Designing a minibinder against an SRPBCC family protein

How does a small protein hold on to a surface where greasy side chains lie among charged and polar ones? Covering the greasy ones pays, but any polar group stripped of water needs a new partner. That is the problem posed by our target, an SRPBCC family protein from Actinomycetes.

Here is the target sequence: MAVTRRVMRGVTPEAVFDVLRDGRTYADWVVGTRAIRVVEAGWPEPGTALHYTIGYGLLRKDDETRATAYEPGRRLEMEAKAWPAGSARIELRAEPVQDGTLVSIEEHPVRGFGALVHNPVLDLSIKIRNLETLRRLERQALRRA

And here is our starting binder, with 63 residues and two helices: MEDEEDEVEEELGYLAMKFEYYYAAIQIAHEMGGIDPEEYKKLVDKLNKEFMRGLEEILRRRR

Folding the sequences together gives this model.
Amino acid sequence: MAVTRRVMRGVTPEAVFDVLRDGRTYADWVVGTRAIRVVEAGWPEPGTALHYTIGYGLLRKDDETRATAYEPGRRLEMEAKAWPAGSARIELRAEPVQDGTLVSIEEHPVRGFGALVHNPVLDLSIKIRNLETLRRLERQALRRA
Amino acid sequence: MEDEEDEVEEELGYLAMKFEYYYAAIQIAHEMGGIDPEEYKKLVDKLNKEFMRGLEEILRRRR
């Protein structure tokens, strides 16, 4: 389990969620996402999915994430398939703070795939990747503020 | 001038993405029966060490 947080000064929870509602932006702020292939109508209402291509160098994989809970301005939960050892549950939260918004990403491997061995180095890698993802998200949200 | 902290975090992000993609490749090969548990452990150990070495190198270049 990896939890990553960033205080985004001068950004409202609404500005963050305006970015999250625009499925086309995910290629611009989610580290590793090369392209958005399909944004299902109604994204991110529960049951809708975002279809994307992830990649590093010559490695490419088409994948999808499906929204499982959505509280506008507060919370978005998703399930991403097959990464890295099966499904992962991803939760984004936004909380107002003194002069900005505390945004957090929580990423959990789904245990329904059996005895998934936790790798602390993988947890560290996810935290580091998501720090950059949150910096990119902040830039997108500032453009809408 | 540009924020040096932002550049370090971007470099770290690429390191993490590389690690995770190779980790996923090893997982897929193992799950498809292409590598046994001993080889899987060796590959993961090697990848973990390479990630930690890369992390130390990036951070060492920043004072």

All the structures here, and the outcomes judged from their interfaces, are computed rather than measured. Each candidate is made from the best design so far, the incumbent, and compared with it.

We begin with p.Phe19Gln, in the binder's first helix, where the phenylalanine rests against the target's Val121, Leu122 and Ser125. The edit is predicted to be severely damaging. No reliable bound arrangement emerges, so we can only infer that a polar amide is a poor substitute for a ring on this largely nonpolar patch.

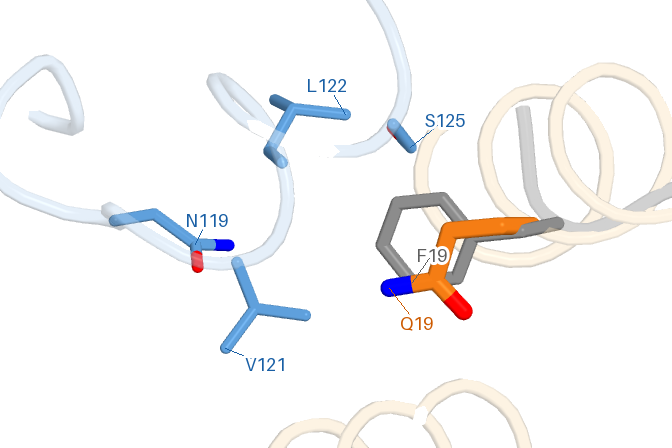
The p.Phe19Gln edit, with the old side chain in gray, the new one in orange, and target Asn119, Val121, Leu122 and Ser125 in blue. Dashes in these pictures mark polar contacts in a single prediction; a bond that most other predictions lack is treated as absent in the text.

Next door is p.Glu20Phe. The binder's glutamate hydrogen-bonds to target Ser125 and forms a salt bridge with Arg129. The prediction is strongly damaging, and the binder cannot be placed with confidence. A phenyl ring can make neither bond, which probably explains the loss.

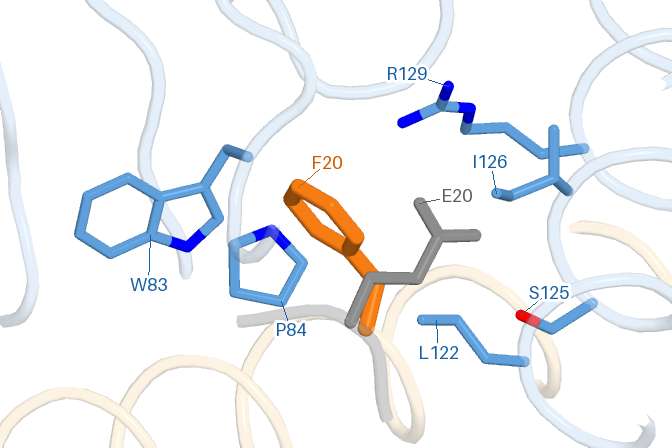
The p.Glu20Phe edit, with target Trp83, Ser125 and Arg129.

With p.Glu20Pro we replace that same partner of Ser125 and Arg129. This too is predicted to be severely damaging, leaving no trustworthy complex to inspect. Besides removing the carboxylate, proline may distort the helix.

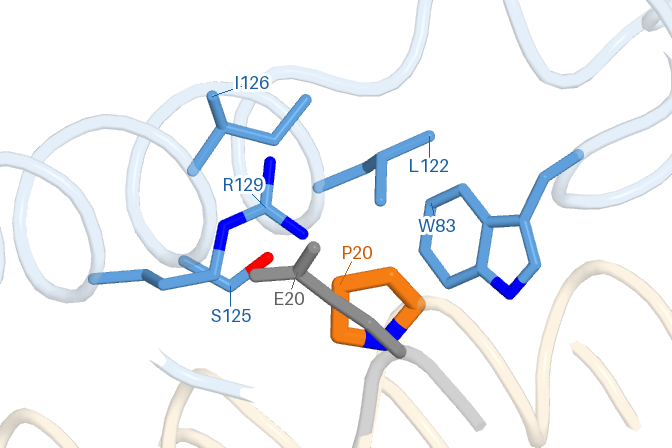
The p.Glu20Pro edit beside target Ser125, Ile126 and Arg129.

Now take p.Glu9Arg, earlier in the same helix. The glutamate pairs with target Arg135 but lies near the similarly charged Glu132. The reversal is predicted to be tolerated, with no real change, and the incumbent stays. Arginine pairs with Glu132 and sits near Arg135, apparently trading one mix of attraction and repulsion for another.

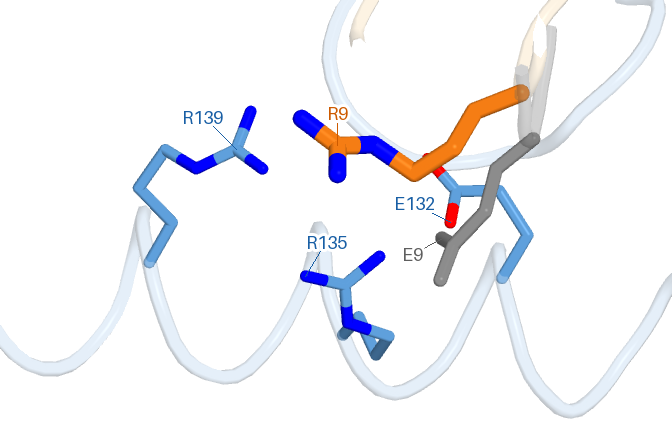
The p.Glu9Arg edit near target Glu132 and Arg135, with the old binder laid onto the new pose.

In p.Met17Leu, the outgoing methionine lies against target Gly32 and Tyr56. The swap is predicted to be neutral and is not kept. Leucine retains those neighbors and adds Trp83, suggesting that either hydrophobic side chain serves.

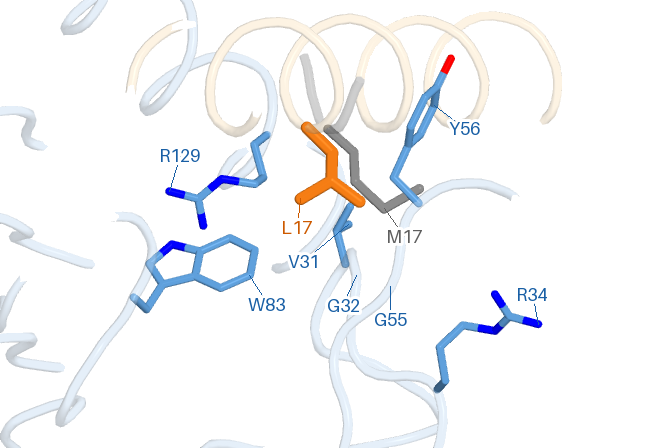
The p.Met17Leu edit among target Gly32, Tyr56 and Trp83.

The edit p.Tyr21Phe removes the hydroxyl from a first-helix ring that touches target Trp83. It is predicted to be advantageous, and this candidate becomes the incumbent. The ring now meets target Tyr56, Leu59 and Arg60. Without a hydroxyl to accommodate, it may settle more easily against these strands.

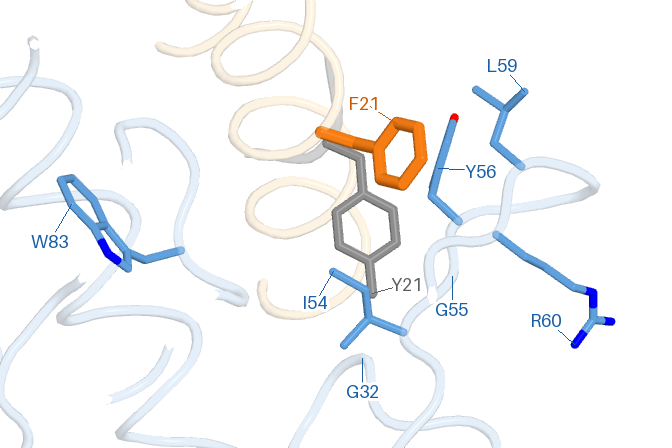
The p.Tyr21Phe edit, with target Tyr56, Leu59, Arg60 and Trp83.

What about p.Glu20Gln, which neutralizes the binder residue bonded to target Ser125 and Arg129? It is predicted to be damaging. Glutamine hydrogen-bonds to both and touches Trp83, while binder Phe51 gains contact with target Ile128. But the salt bridge goes, as does the backbone hydrogen bond from binder Ala16 to Ser125. The charge itself seems to matter.

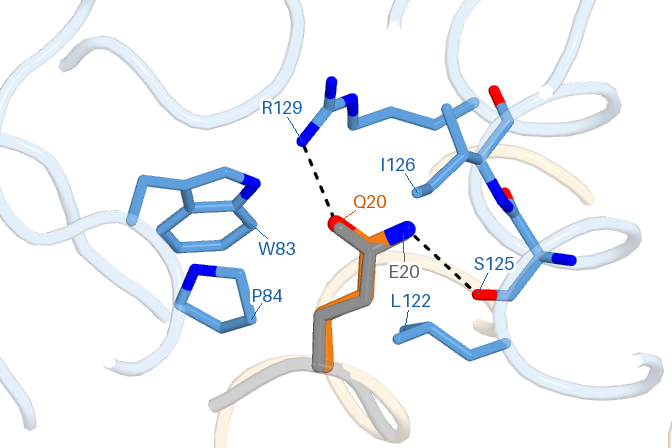
The p.Glu20Gln edit alongside target Trp83, Ser125 and Arg129.

Next, p.Lys18Tyr replaces a first-helix lysine that leans on target Tyr56. This comes out as damaging in the prediction. The new ring still meets Tyr56, and binder Met17 gains contact with target Arg129, so the contacts do not explain the loss.

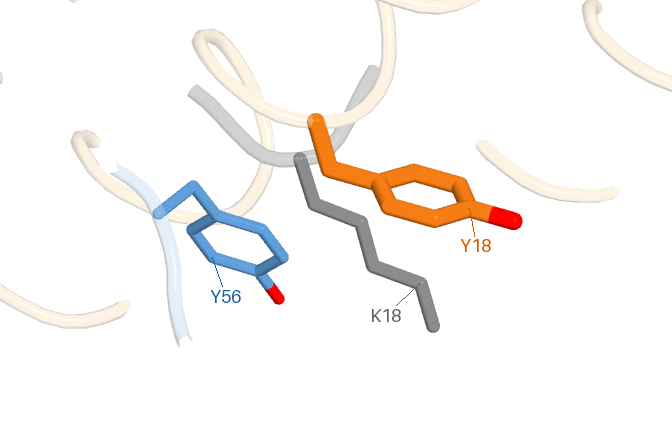
The p.Lys18Tyr edit beside target Tyr56.

One turn along, p.Tyr22Phe alters a ring that only grazes target Tyr56. The edit is predicted to be tolerated, without gain, so we keep the incumbent. Phenylalanine is just as peripheral, and the hydroxyl probably contributes little.

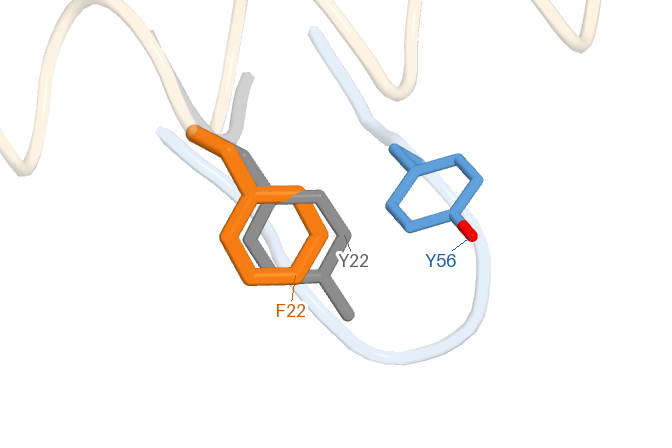
The p.Tyr22Phe edit near target Tyr56.

The candidate p.Tyr23Arg + p.Phe51Tyr changes both helices. Binder Tyr23 covers target Asn119 and Leu122, while Phe51, on the second helix, covers Val121, Leu124 and Ser125. Together the edits are predicted to be severely damaging, and the binder's placement becomes uncertain. Added polarity over a greasy surface is a plausible cause, but we cannot blame either edit alone.

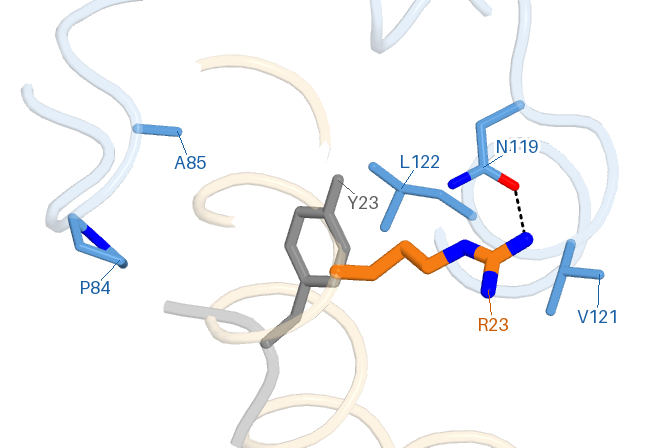
The p.Tyr23Arg edit, with target Asn119, Val121 and Leu122.

We return to the lysine against target Tyr56 with p.Lys18Asp. The predicted effect is damaging. Aspartate makes no lasting contact with the target. Since tyrosine also falls short, lysine's flexible reach or its positive charge may be what counts.

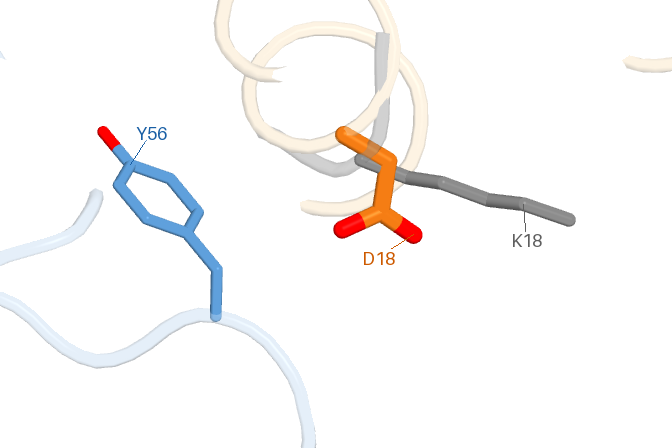
The p.Lys18Asp edit, with target Tyr56.

Now consider p.Tyr14Glu + p.Phe19Tyr, both in the first helix. Tyr14 touches target Tyr56, and Phe19 sits on Val121, Leu122 and Ser125. The pair is predicted to be advantageous, and both edits enter the incumbent. Glu14 only brushes Tyr56. Tyr19 preserves the ring's contacts and hydrogen-bonds to target Asn119, which loses its bond to binder Asn48. Unlike glutamine, tyrosine offers a polar tip while keeping the ring, which may help, although neither edit is tested alone.

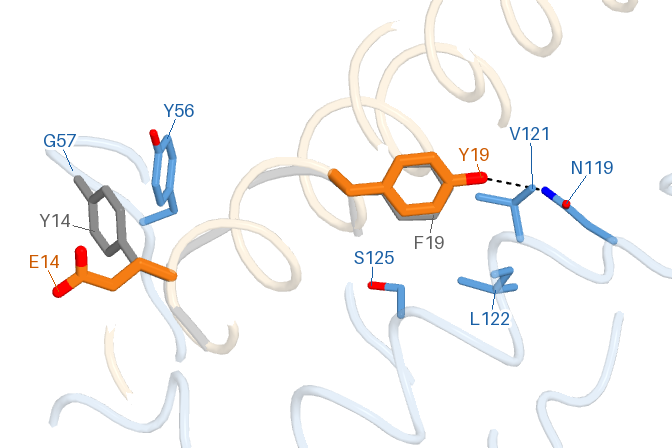
The p.Tyr14Glu + p.Phe19Tyr edits, with target Tyr56, Asn119, Val121 and Leu122.

In p.Asp6Glu + p.Phe21Tyr, the aspartate near the binder's amino terminus starts out paired with target Arg135 and Arg139. The phenylalanine by now contacts Ile54, Gly55, Tyr56, Leu59 and Trp83. This combination is predicted to be damaging. Glu6 keeps only the Arg139 bridge and Tyr21 only Tyr56 and Leu59, though binder Glu14 gains a bridge to target Arg34. That fits the earlier preference for phenylalanine, but Glu6 may share the blame.

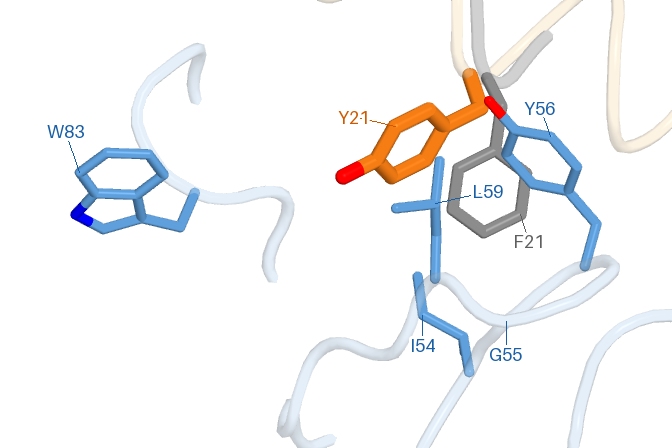
The p.Phe21Tyr edit among target Ile54, Gly55, Tyr56, Leu59 and Trp83.

With p.Ala24Phe, we enlarge a first-helix residue that touches target Pro84. The prediction is a damaging one. The ring finds no steady partner, and binder Phe21 loses contact with target Trp83. Perhaps the bulk cannot fit where the methyl group does.

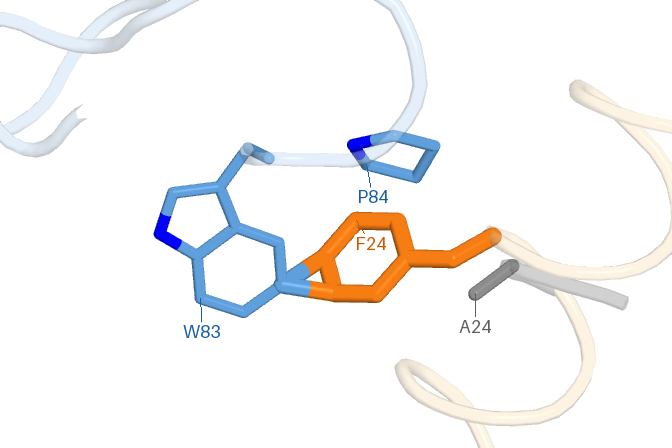
The p.Ala24Phe edit near target Trp83 and Pro84.

Then comes p.Glu9Leu, at the glutamate that bridges to target Arg135 while lying close to Glu132. It is predicted to be advantageous and is carried forward. Leucine nestles against target Leu131 and Arg135, although binder Asp6 loses its bridge to Arg139. Either charge here has an unfriendly neighbor, so a nonpolar side chain probably gains by packing without repulsion.

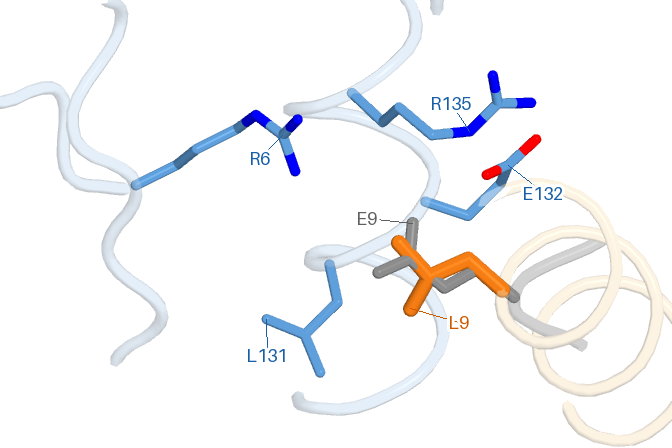
The p.Glu9Leu edit beside target Leu131, Glu132 and Arg135.

The candidate p.Leu9Met + p.Glu10Asp changes that leucine, on target Leu131 and Arg135, and the adjacent glutamate, which pairs with Arg135 near Glu132. It is predicted to be damaging. Methionine adds contact with Glu132; aspartate, still near Glu132, pairs with target Arg136 instead; and binder Asp6 no longer lies against Arg135. A looser fit around Arg135 may be responsible, but we cannot separate the edits.

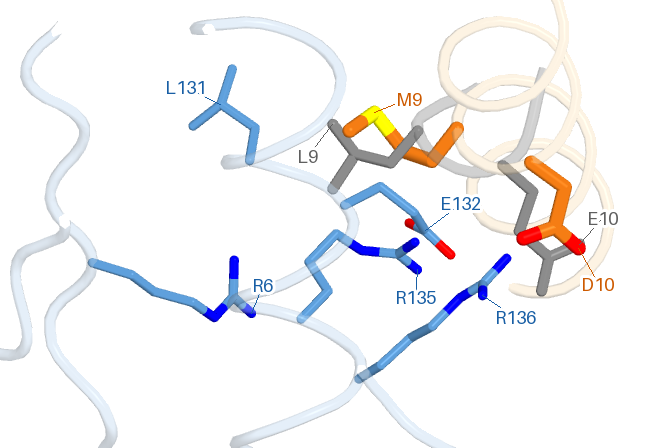
The p.Leu9Met + p.Glu10Asp edits, with target Leu131, Glu132, Arg135 and Arg136.

The edit p.Glu20Asp shortens the side chain that both bonds to and rests against target Ser125 and Arg129. The shortening is predicted to be damaging. The hydrogen bond and salt bridge survive, but the packing does not. Binder Ala16 gains contact with target Ile128, while binder Glu31 parts from Phe113. Length appears to matter as well as charge.

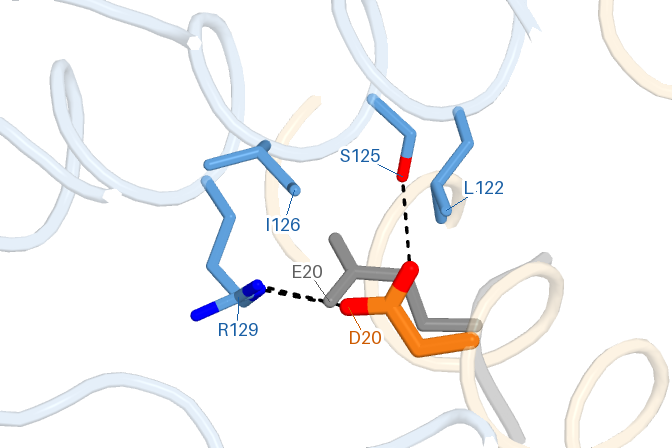
The p.Glu20Asp edit, with target Leu122, Ser125 and Arg129.

Our best design is therefore p.Glu9Leu + p.Tyr14Glu + p.Phe19Tyr + p.Tyr21Phe. It is predicted to be far better than the start, with a confidently modelled interface.

Its sequence is: MEDEEDEVLEELGELAMKYEFYYAAIQIAHEMGGIDPEEYKKLVDKLNKEFMRGLEEILRRRR

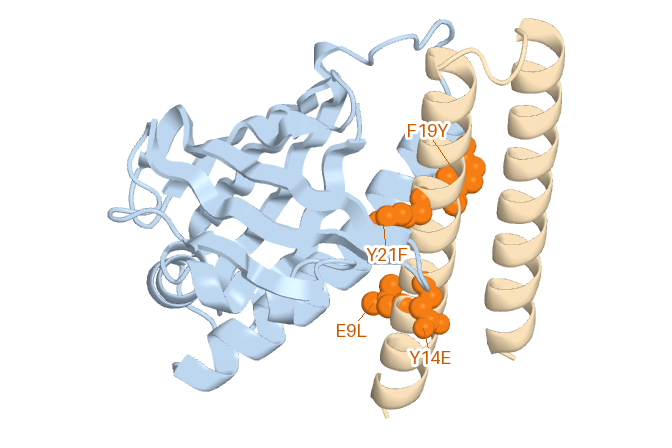
The final complex, with the target in pale blue, the binder in pale orange, and side chains that differ from the start as orange spheres.

So what does this target want? The predictions favor aromatic rings over its Val121, Leu122 and Leu124, supplied by binder Tyr19, Tyr23 and Phe51. At binder position 20 they favor glutamate over every alternative tried, apparently because it has both the charge and the reach for target Ser125 and Arg129.

Around target Tyr56, they favor phenylalanine at binder position 21 and lysine at 18, while position 17 accepts methionine or leucine. Near target Leu131 and Arg135, they favor leucine at binder position 9 over either charge, with Asp6 and Glu10 providing the salt bridges.

They argue against losing the ring at binder position 19, putting a bulky ring at 24, or making 23 and 51 more polar together. Even a conservative swap deserves care, since one hydroxyl at position 21 or one methylene at position 20 is enough to change the predicted outcome.